Client: The target is an anti-anti-sigma factor from Actinomycetes: MIPNQRQSLHVTLTRPQRDTTIVHLAGDLDDRSLSALEELLTHRLRSCLRTVVVDLTELAYLSPRASDLLTRQAGQASRYHTHLVILPHTPIPDIHHTAQAPISALP

The starting design is a 93-residue minibinder: MSEEERRLIEEVQREIREIMREYGMERYALVYIEEYAGGKTLVLEFRRELRKEPRKLAAFLAALKRLLRRYRDRFDSAIRIDDNPQIYLYPKR

Computed backbone of the complex, before any changes:
């Protein structure tokens, strides 16, 4: 049986480069933290950053409202001259986890 | 980074989240770890709309102040004000 407990949202920010921030999310992303996350992302998109990455690959739960928020943010990112990249949840890698491009690799 | 430092950061982060939940602050703030150049900083970032809730803010800040006093020998702190206020907690060496 999978436990039916709600996890808190866990957030980590990394800066692989001066102009790039990665927002790593784990646990549950739902209405409890959604507005605060929205403001965090908006401030990063308005900043001097060229790229903001939202990493959902370790997220346990993504609510529909949170998914809608991230889609809207991505659609608006070009107005701030900032690239918003979203990394979706990825299946657990195995020995065949090489070079297979997802759908975005084809125009 | 040392295992002791990692455990300390995670412990304080968990305590802050518990205070946030107790005071209804989850929609007004995020606590997160920021990593850059091999260092880790614990950050508490507030929404601007929090100033519309002065009693909630005051109660939360009192609880947070008590927590930070318990850890004063373990962290240096700074307040940064951009669009949103931020409290930065830097583990001491």
């Amino acid at each position: 049986m999978i436990p039916n407990q709600r996890q808190s949202l866990h957030v980590t920010l990394t800066r692989p480069q001066r102009d790039t921030t990665i927002v790593h999310l784990a646990g549950d992303l739902d209405d409890r933290s959604l507005s605060a996350l929205e403001e965090l992302l908006t401030h990063r998109l308005r900043s001097c950053l060229r790229t903001v990455v939202v990493d959902l690959t370790e997220l346990a739960y993504l609510s529909p409202r949170a998914s809608d928020l991230l889609t809207r943010q991505a659609g608006q990112a070009s107005r701030y001259h900032t690239h918003l990249v979203i990394l979706p949840h990825t299946p657990i890698p195995d020995i065949h986890h090489t070079a297979q491009a997802p759908i975005s690799a084809l125009p | 980074m040392s295992e002791e430092e990692r455990r300390l950061i995670e412990e304080v982060q968990r305590e802050i989240r518990e205070i946030m939940r107790e005071y209804g602050m989850e929609r007004y703030a995020l606590v997160y770890i920021e990593e850059y150049a091999g260092g880790k900083t614990l950050v508490l970032e507030f929404r601007r709309e929090l100033r519309k809730e002065p009693r909630k803010l005051a109660a939360f800040l009192a609880a947070l102040k008590r927590l930070l006093r318990r850890y004063r020998d373990r962290f240096d702190s700074a307040i940064r004000i951009d669009d949103n206020p931020q409290i930065y907690l830097y583990p001491k060496r």

Where do they meet?

Consultant: The binder's first strand pairs with the target strand running from Leu9 to Thr14. Side chains from the binder's sheet and loops also cover a helical stretch of the target, from Arg32 to Arg46. All structures and binding effects here are computed, not measured.

Client: Binder loop residue Arg47 rests against target Ser35, Ala36 and Glu39, forming a salt bridge with the last. What does p.Arg47Leu do to the strength of the complex?

Consultant: It is predicted to weaken it. The variant has no reliable placement on the target, but losing the charge pair with Glu39 is a likely cause.

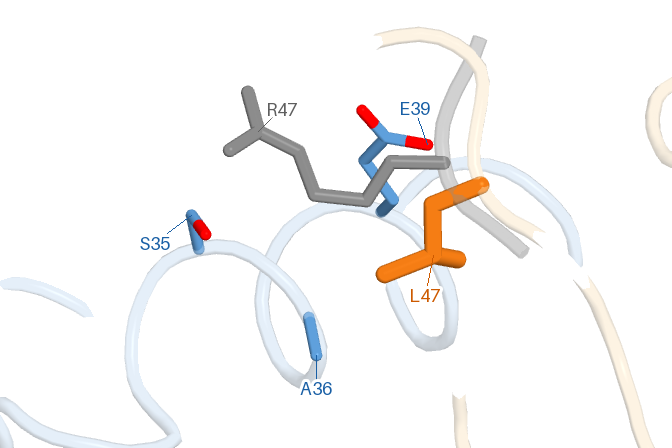
The p.Arg47Leu swap beside target Ser35, Ala36 and Glu39, with the old side chain gray, the new one orange and target residues blue. Only one of the repeated predictions is pictured each time, with dashes for its possible hydrogen bonds; only those that persist from model to model count as bonds in the text.

Client: Ile9, in the binder's first helix, has no steady contact with the target. Is p.Ile9Val a gain or a loss for binding?

Consultant: Seemingly neither; the prediction is a wash. Valine makes no steady contact either, which probably explains it. Ile9 stays.

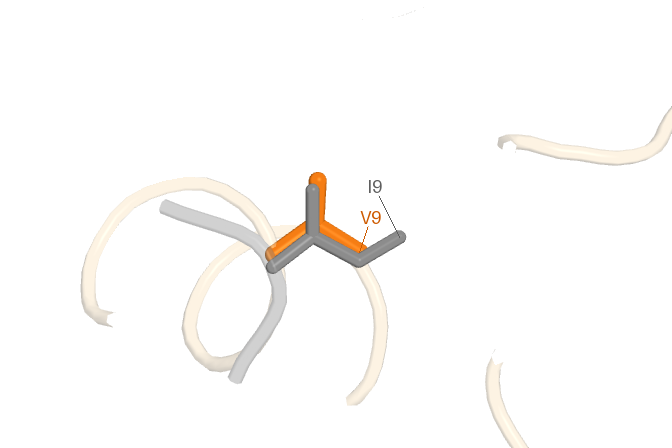
The p.Ile9Val swap, with no target residue near enough to draw.

Client: Binder loop residue Arg27 shares a backbone hydrogen bond with target Arg32. Sort p.Arg27Pro into one of three bins: stronger binder, weaker binder or no change.

Consultant: No change, as modelled. Proline loses that bond and only grazes target Arg32, Ser35 and Ala36, so the bond seems dispensable. The starting design stands.

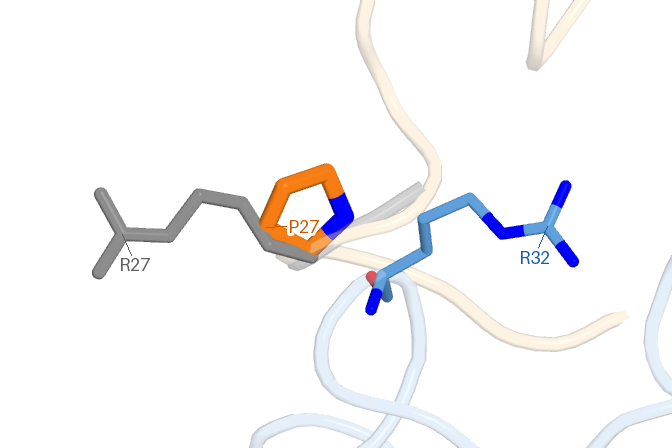
The p.Arg27Pro swap beside target Arg32.

Client: Gln13, in the binder's first helix, just brushes target Val11. After p.Gln13Arg, how well does this binder bind?

Consultant: Better than before, by prediction, making this the best design so far. Arginine lies against target His10 and hydrogen-bonds to it. Its longer reach plausibly helps the helix engage the target strand in this design.

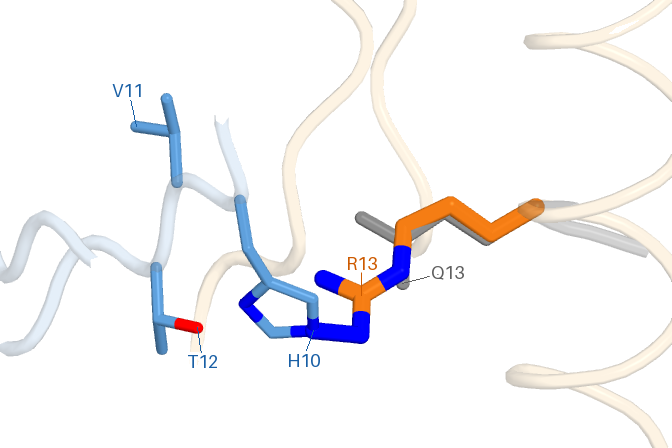
The p.Gln13Arg swap with target His10, Val11 and Thr12.

Client: One variant combines p.Glu26Lys, p.Tyr28Met, p.Ile33Val and p.Tyr36Phe. In the binder's loops, Glu26 contacts target Arg32, Tyr28 grazes target Ala36, and Tyr36 leans on target Arg15. Binder strand residue Ile33 pairs with the backbone of target Val11 and Leu13 and touches Thr12. Which binds more tightly, this variant or the best design so far?

Consultant: The best design so far, by a wide predicted margin. The variant finds no dependable binding position. Lysine might be repelled by target Arg32, but no single swap can be blamed.

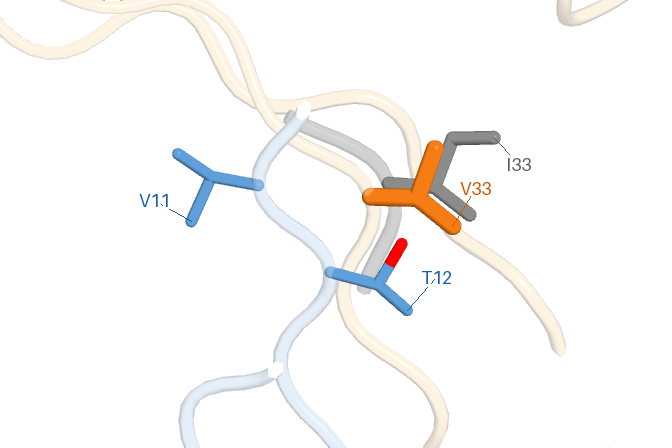
The p.Ile33Val swap with target Val11 and Thr12.

Client: Take binder Tyr28 alone, with its slight touch on target Ala36. Does p.Tyr28Val improve complementarity at the interface?

Consultant: No, predicted binding worsens. Valine still grazes Ala36, but binder Arg47 stops nestling against target Ser35 and Ala36, and binder Arg48 loses its backbone hydrogen bond to target Glu39. New polar contacts from binder Arg27, Arg47 and Asp83 apparently do not compensate. Tyrosine may help position the neighbouring loop.

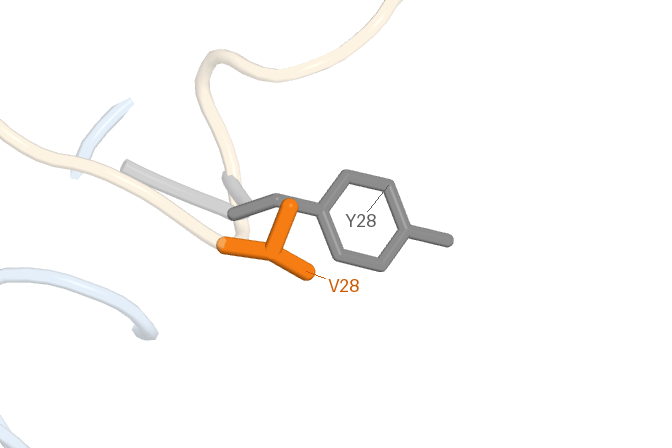
The p.Tyr28Val swap, with no target residue near enough to draw.

Client: Glu34, on the binder's first strand, now only skims target Leu13. What does p.Glu34Met do to the strength of the complex?

Consultant: It weakens the modelled complex. Methionine actually sits more snugly against Leu13, so the contacts do not explain the loss.

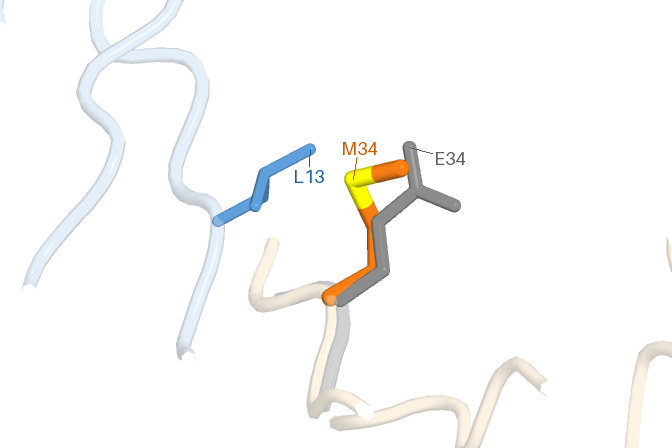
The p.Glu34Met swap beside target Leu13.

Client: With Arg13 in place, binder Arg47 still meets target Ser35, Ala36 and Glu39. Is p.Arg47Leu a gain or a loss in this setting?

Consultant: A large predicted loss, again without a trustworthy placement. Leucine is shorter and uncharged, which supports the idea that this spot needs a long, positive partner for target Glu39.

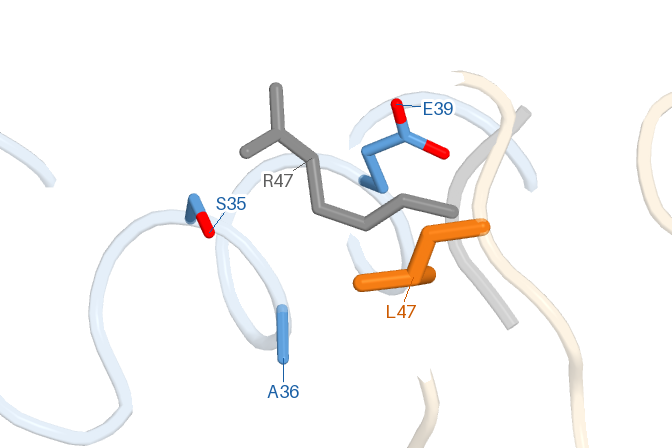
The p.Arg47Leu swap with target Ser35, Ala36 and Glu39.

Client: Binder loop residue Glu26 lies against target Arg32. Does p.Glu26Phe go under stronger binder, weaker binder or no change?

Consultant: Weaker binder, as computed. The ring makes only glancing contact with target Ser8, Arg32, Ser33 and Ala36. Binder Arg17 gains a hydrogen bond to target Ser8, and binder Asp83 a salt bridge to target Arg46, but an acid probably suits the neighbourhood of Arg32 better.

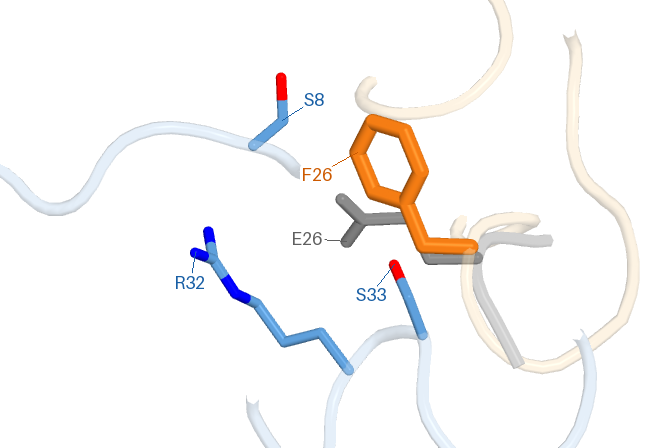
The p.Glu26Phe swap with target Ser8, Arg32 and Ser33.

Client: Binder Arg13 rests on target His10 and hydrogen-bonds to it. How well does the design bind after p.Arg13His?

Consultant: It is expected to bind less well. Histidine keeps the touch but not the hydrogen bond, and binder Glu35 loses its contact with target Thr12. Either loss could contribute. Arg13 stays.

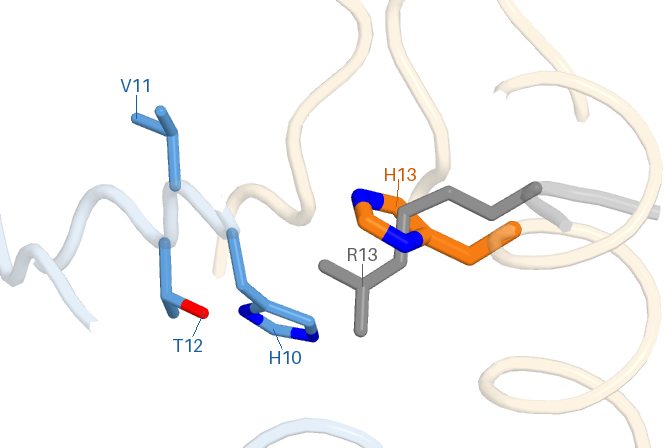
The p.Arg13His swap with target His10, Val11 and Thr12.

Client: Leu30, on the binder's first strand, sits against target Ala36, Leu37 and Leu40. Which binds more tightly, the p.Leu30Ile variant or the best design so far?

Consultant: The variant, in the prediction, so it is carried forward. Isoleucine keeps those contacts and adds target Val11. Branching next to the backbone suits a strand, and probably fits this hydrophobic patch between the target's strand and helix better.

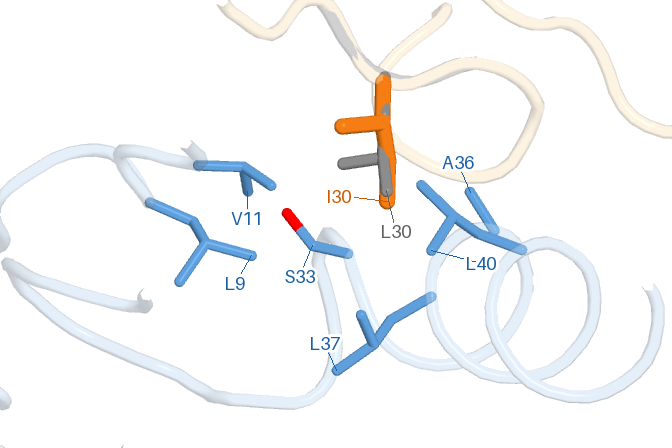
The p.Leu30Ile swap among target Leu9, Val11, Ser33, Ala36, Leu37 and Leu40.

Client: Consider p.Glu26Asp, p.Arg47Pro, p.Arg48Glu and p.Asp83Tyr together. Binder Glu26 now skims target Arg32, Ser33 and Ala36. Binder Arg47 and Arg48, the latter in the second helix, both form salt bridges with target Glu39, though Arg48 is also near the like-charged target Arg46. Binder loop residue Asp83 touches target His43 and pairs with Arg46. Does the combination improve complementarity?

Consultant: No, computed binding worsens sharply, and no convincing complex emerges. Removing those salt bridges together is a plausible cause, though the swaps' effects cannot be separated.

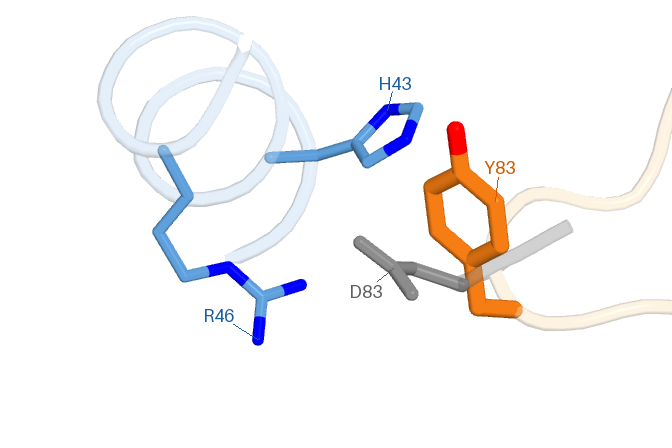
The p.Asp83Tyr swap, overlaid on the earlier design's pose, with target His43 and Arg46.

Client: Glu45, on the binder's second strand, forms a salt bridge with target Arg44. What does p.Glu45Phe do to the strength of the complex?

Consultant: It is predicted to strengthen it greatly, giving a new best design so far. The ring lies across target Glu39, Leu40 and His43. Binder Asp82 gains a hydrogen bond to target His43, and binder Asn84 one to target Glu39. Covering this helix face seems to outweigh losing both the salt bridge and binder Tyr32's hydrogen bond to Arg44.

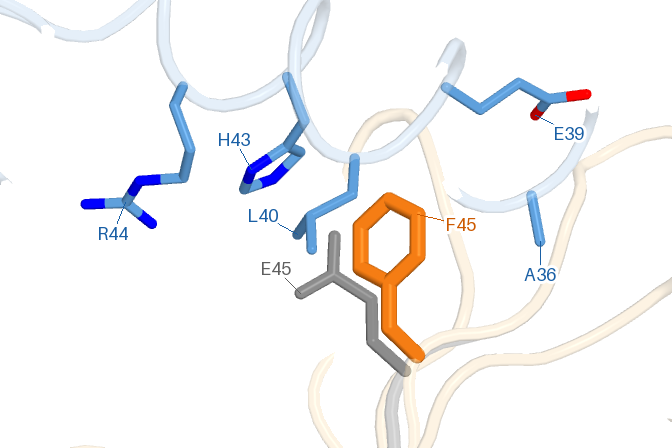
The p.Glu45Phe swap with target Ala36, Glu39, Leu40, His43 and Arg44.

Client: Binder Arg13 now hydrogen-bonds to the backbone of target Val11. Is p.Arg13Leu a gain or a loss?

Consultant: Seemingly neither, as modelled. Leucine has no steady target contact, while binder Tyr32 regains its bond to target Arg44. Arginine stays, but appears dispensable here, perhaps because the rest of the interface now carries more.

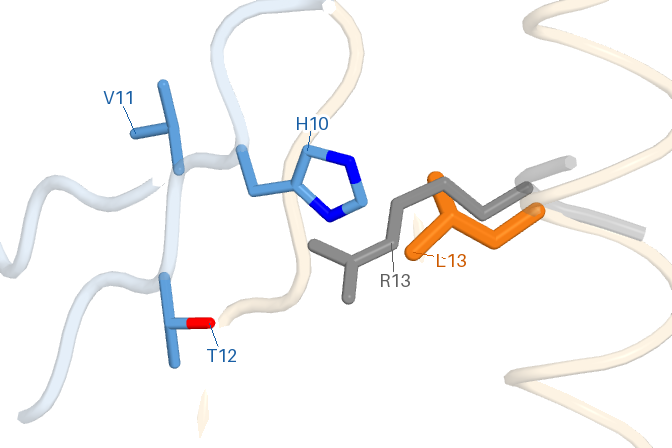
The p.Arg13Leu swap with target His10, Val11 and Thr12.

Client: Binder Ile33 pairs with the backbone of target Val11 and Leu13 and leans on Thr12. Which bin takes p.Ile33Tyr: stronger, weaker or no change?

Consultant: No predicted change, so Ile33 stays. Tyrosine keeps the backbone bonds but loses the Thr12 contact, and binder Glu35 comes away from target Thr12 and Thr14. Meanwhile binder Arg13 re-engages target His10, and binder Tyr32 target Arg44. The strand pairing probably matters more than this side chain.

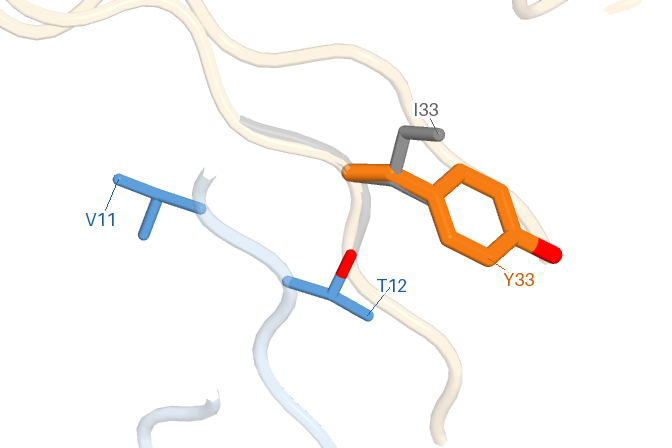
The p.Ile33Tyr swap with target Val11 and Thr12.

Client: Binder Ile30 fits against target Val11, Ala36, Leu37 and Leu40. After p.Ile30Met, how well does this binder bind?

Consultant: Less well than before, the prediction suggests. Methionine loses Leu40 while keeping the others. A flexible, unbranched chain may fill the patch less neatly.

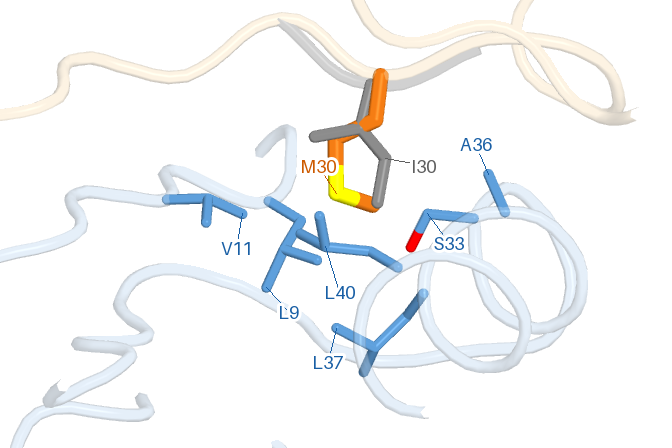
The p.Ile30Met swap among target Leu9, Val11, Ser33, Ala36, Leu37 and Leu40.

Client: Another variant carries p.Arg17Lys, p.Glu26Lys, p.Phe45Ala and p.Gln86Leu. Arg17, in the binder's first helix, touches target Ser8 and bonds to the backbone of Leu9. Binder Glu26 skims the area around target Arg32, binder Phe45 covers target Glu39, Leu40 and His43, and Gln86, on the binder's fourth strand, grazes His43. Which binds more tightly, this or the best design so far?

Consultant: The best design so far is predicted to be much tighter. The variant cannot be placed with confidence. Losing the ring at position 45 is a natural suspect, but the other swaps may contribute.

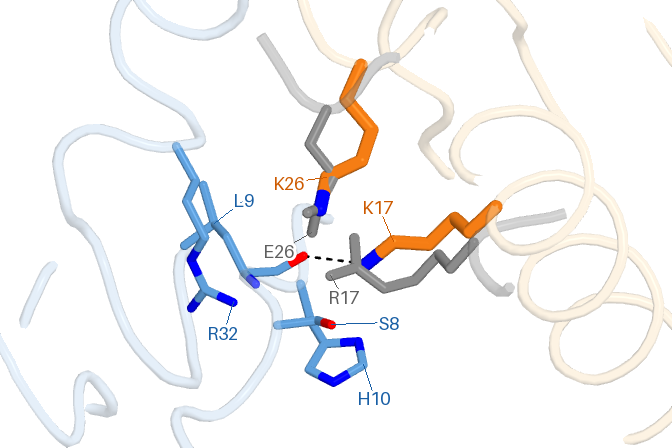
The p.Arg17Lys and p.Glu26Lys swaps with target Ser8, Leu9, His10 and Arg32.

Client: Back to binder Ile30, amid target Val11, Ala36, Leu37 and Leu40. Does p.Ile30Glu improve complementarity?

Consultant: No, modelled binding becomes far worse, with no reliable bound arrangement. Burying a charge among those hydrophobic side chains is probably too costly.

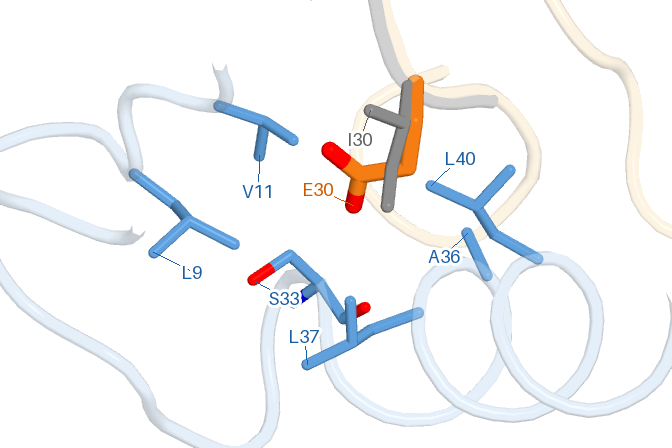
The p.Ile30Glu swap, overlaid on the earlier design's pose, with target Leu9, Val11, Ser33, Ala36, Leu37 and Leu40.

Client: Now take p.Arg17Gln, p.Arg21Glu, p.Arg27Pro and p.Pro91Val. In the binder's first helix, Arg17 contacts target Ser8 and Leu9, and Arg21 hydrogen-bonds to Ser8. Binder Arg27 has its backbone bond to target Arg32, while Pro91, on the binder's fourth strand, has no steady contact. What do these swaps do to the strength of the complex?

Consultant: They strengthen it in the prediction, and all are kept. Binder Gln17 still rests on target Ser8, which Glu21 only brushes. Binder Pro27 grazes target Arg32, Ser35 and Ala36, and Val91 makes no steady contact. Binder Glu10 and Arg13 gain hydrogen bonds to target His10, while binder Tyr36 leaves target Arg15. The first helix may sit better against His10, but no one swap can take the credit.

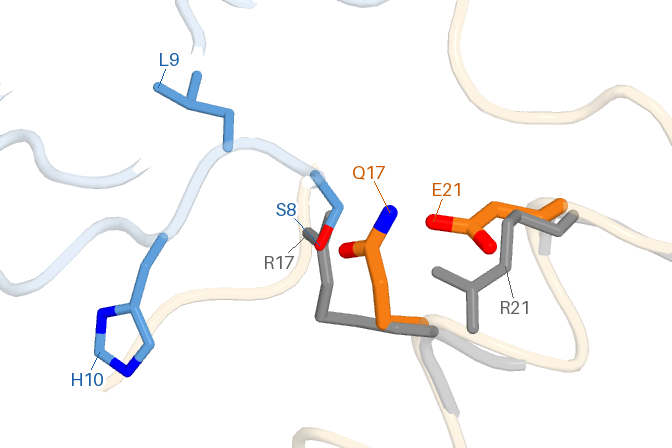
The p.Arg17Gln and p.Arg21Glu swaps with target Ser8, Leu9 and His10.

Client: Which design is best overall?

Consultant: That last variant, whose modelled interface is confident and whose predicted binding is far better than the start's. It carries p.Gln13Arg, p.Arg17Gln, p.Arg21Glu, p.Arg27Pro, p.Leu30Ile, p.Glu45Phe and p.Pro91Val.

Its sequence is: MSEEERRLIEEVRREIQEIMEEYGMEPYAIVYIEEYAGGKTLVLFFRRELRKEPRKLAAFLAALKRLLRRYRDRFDSAIRIDDNPQIYLYVKR

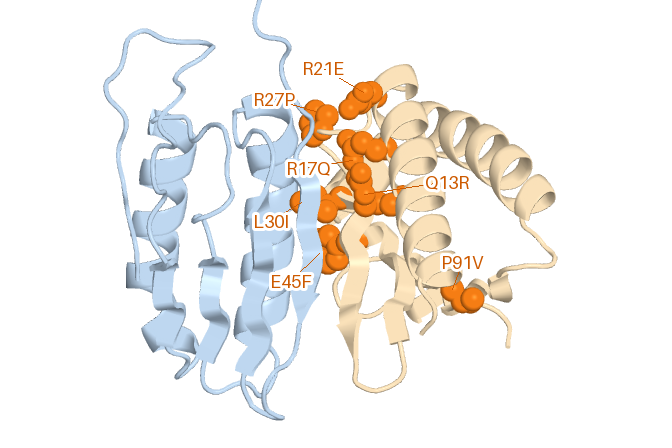
The whole final complex, with the target pale blue, the binder pale orange and side chains that differ from the start as orange spheres.

Client: What does this target want from a binder?

Consultant: The predictions favor a paired strand beside a hydrophobic centre. Binder position 33 supplies backbone bonds to target Val11 and Leu13 with either isoleucine or tyrosine. Binder Ile30, Tyr32 and Phe45 gather around target Leu40, with isoleucine the best side chain tried at 30 and phenylalanine far ahead of glutamate at 45.

Around that centre they favor polar partners, chiefly binder Arg47 for target Glu39, along with binder Glu26 near target Arg32. Binder Arg13 near target His10 helps early on, though leucine later does about as well. Binder Tyr28 and Glu34 look worth keeping despite their faint contacts.

They disfavor a charge or methionine at binder position 30, leucine at 47, phenylalanine at 26 and histidine at 13. Trading a charged side chain for a hydrophobic one pays off over target Leu40 and His43, but not at binder positions 26, 34 or 47.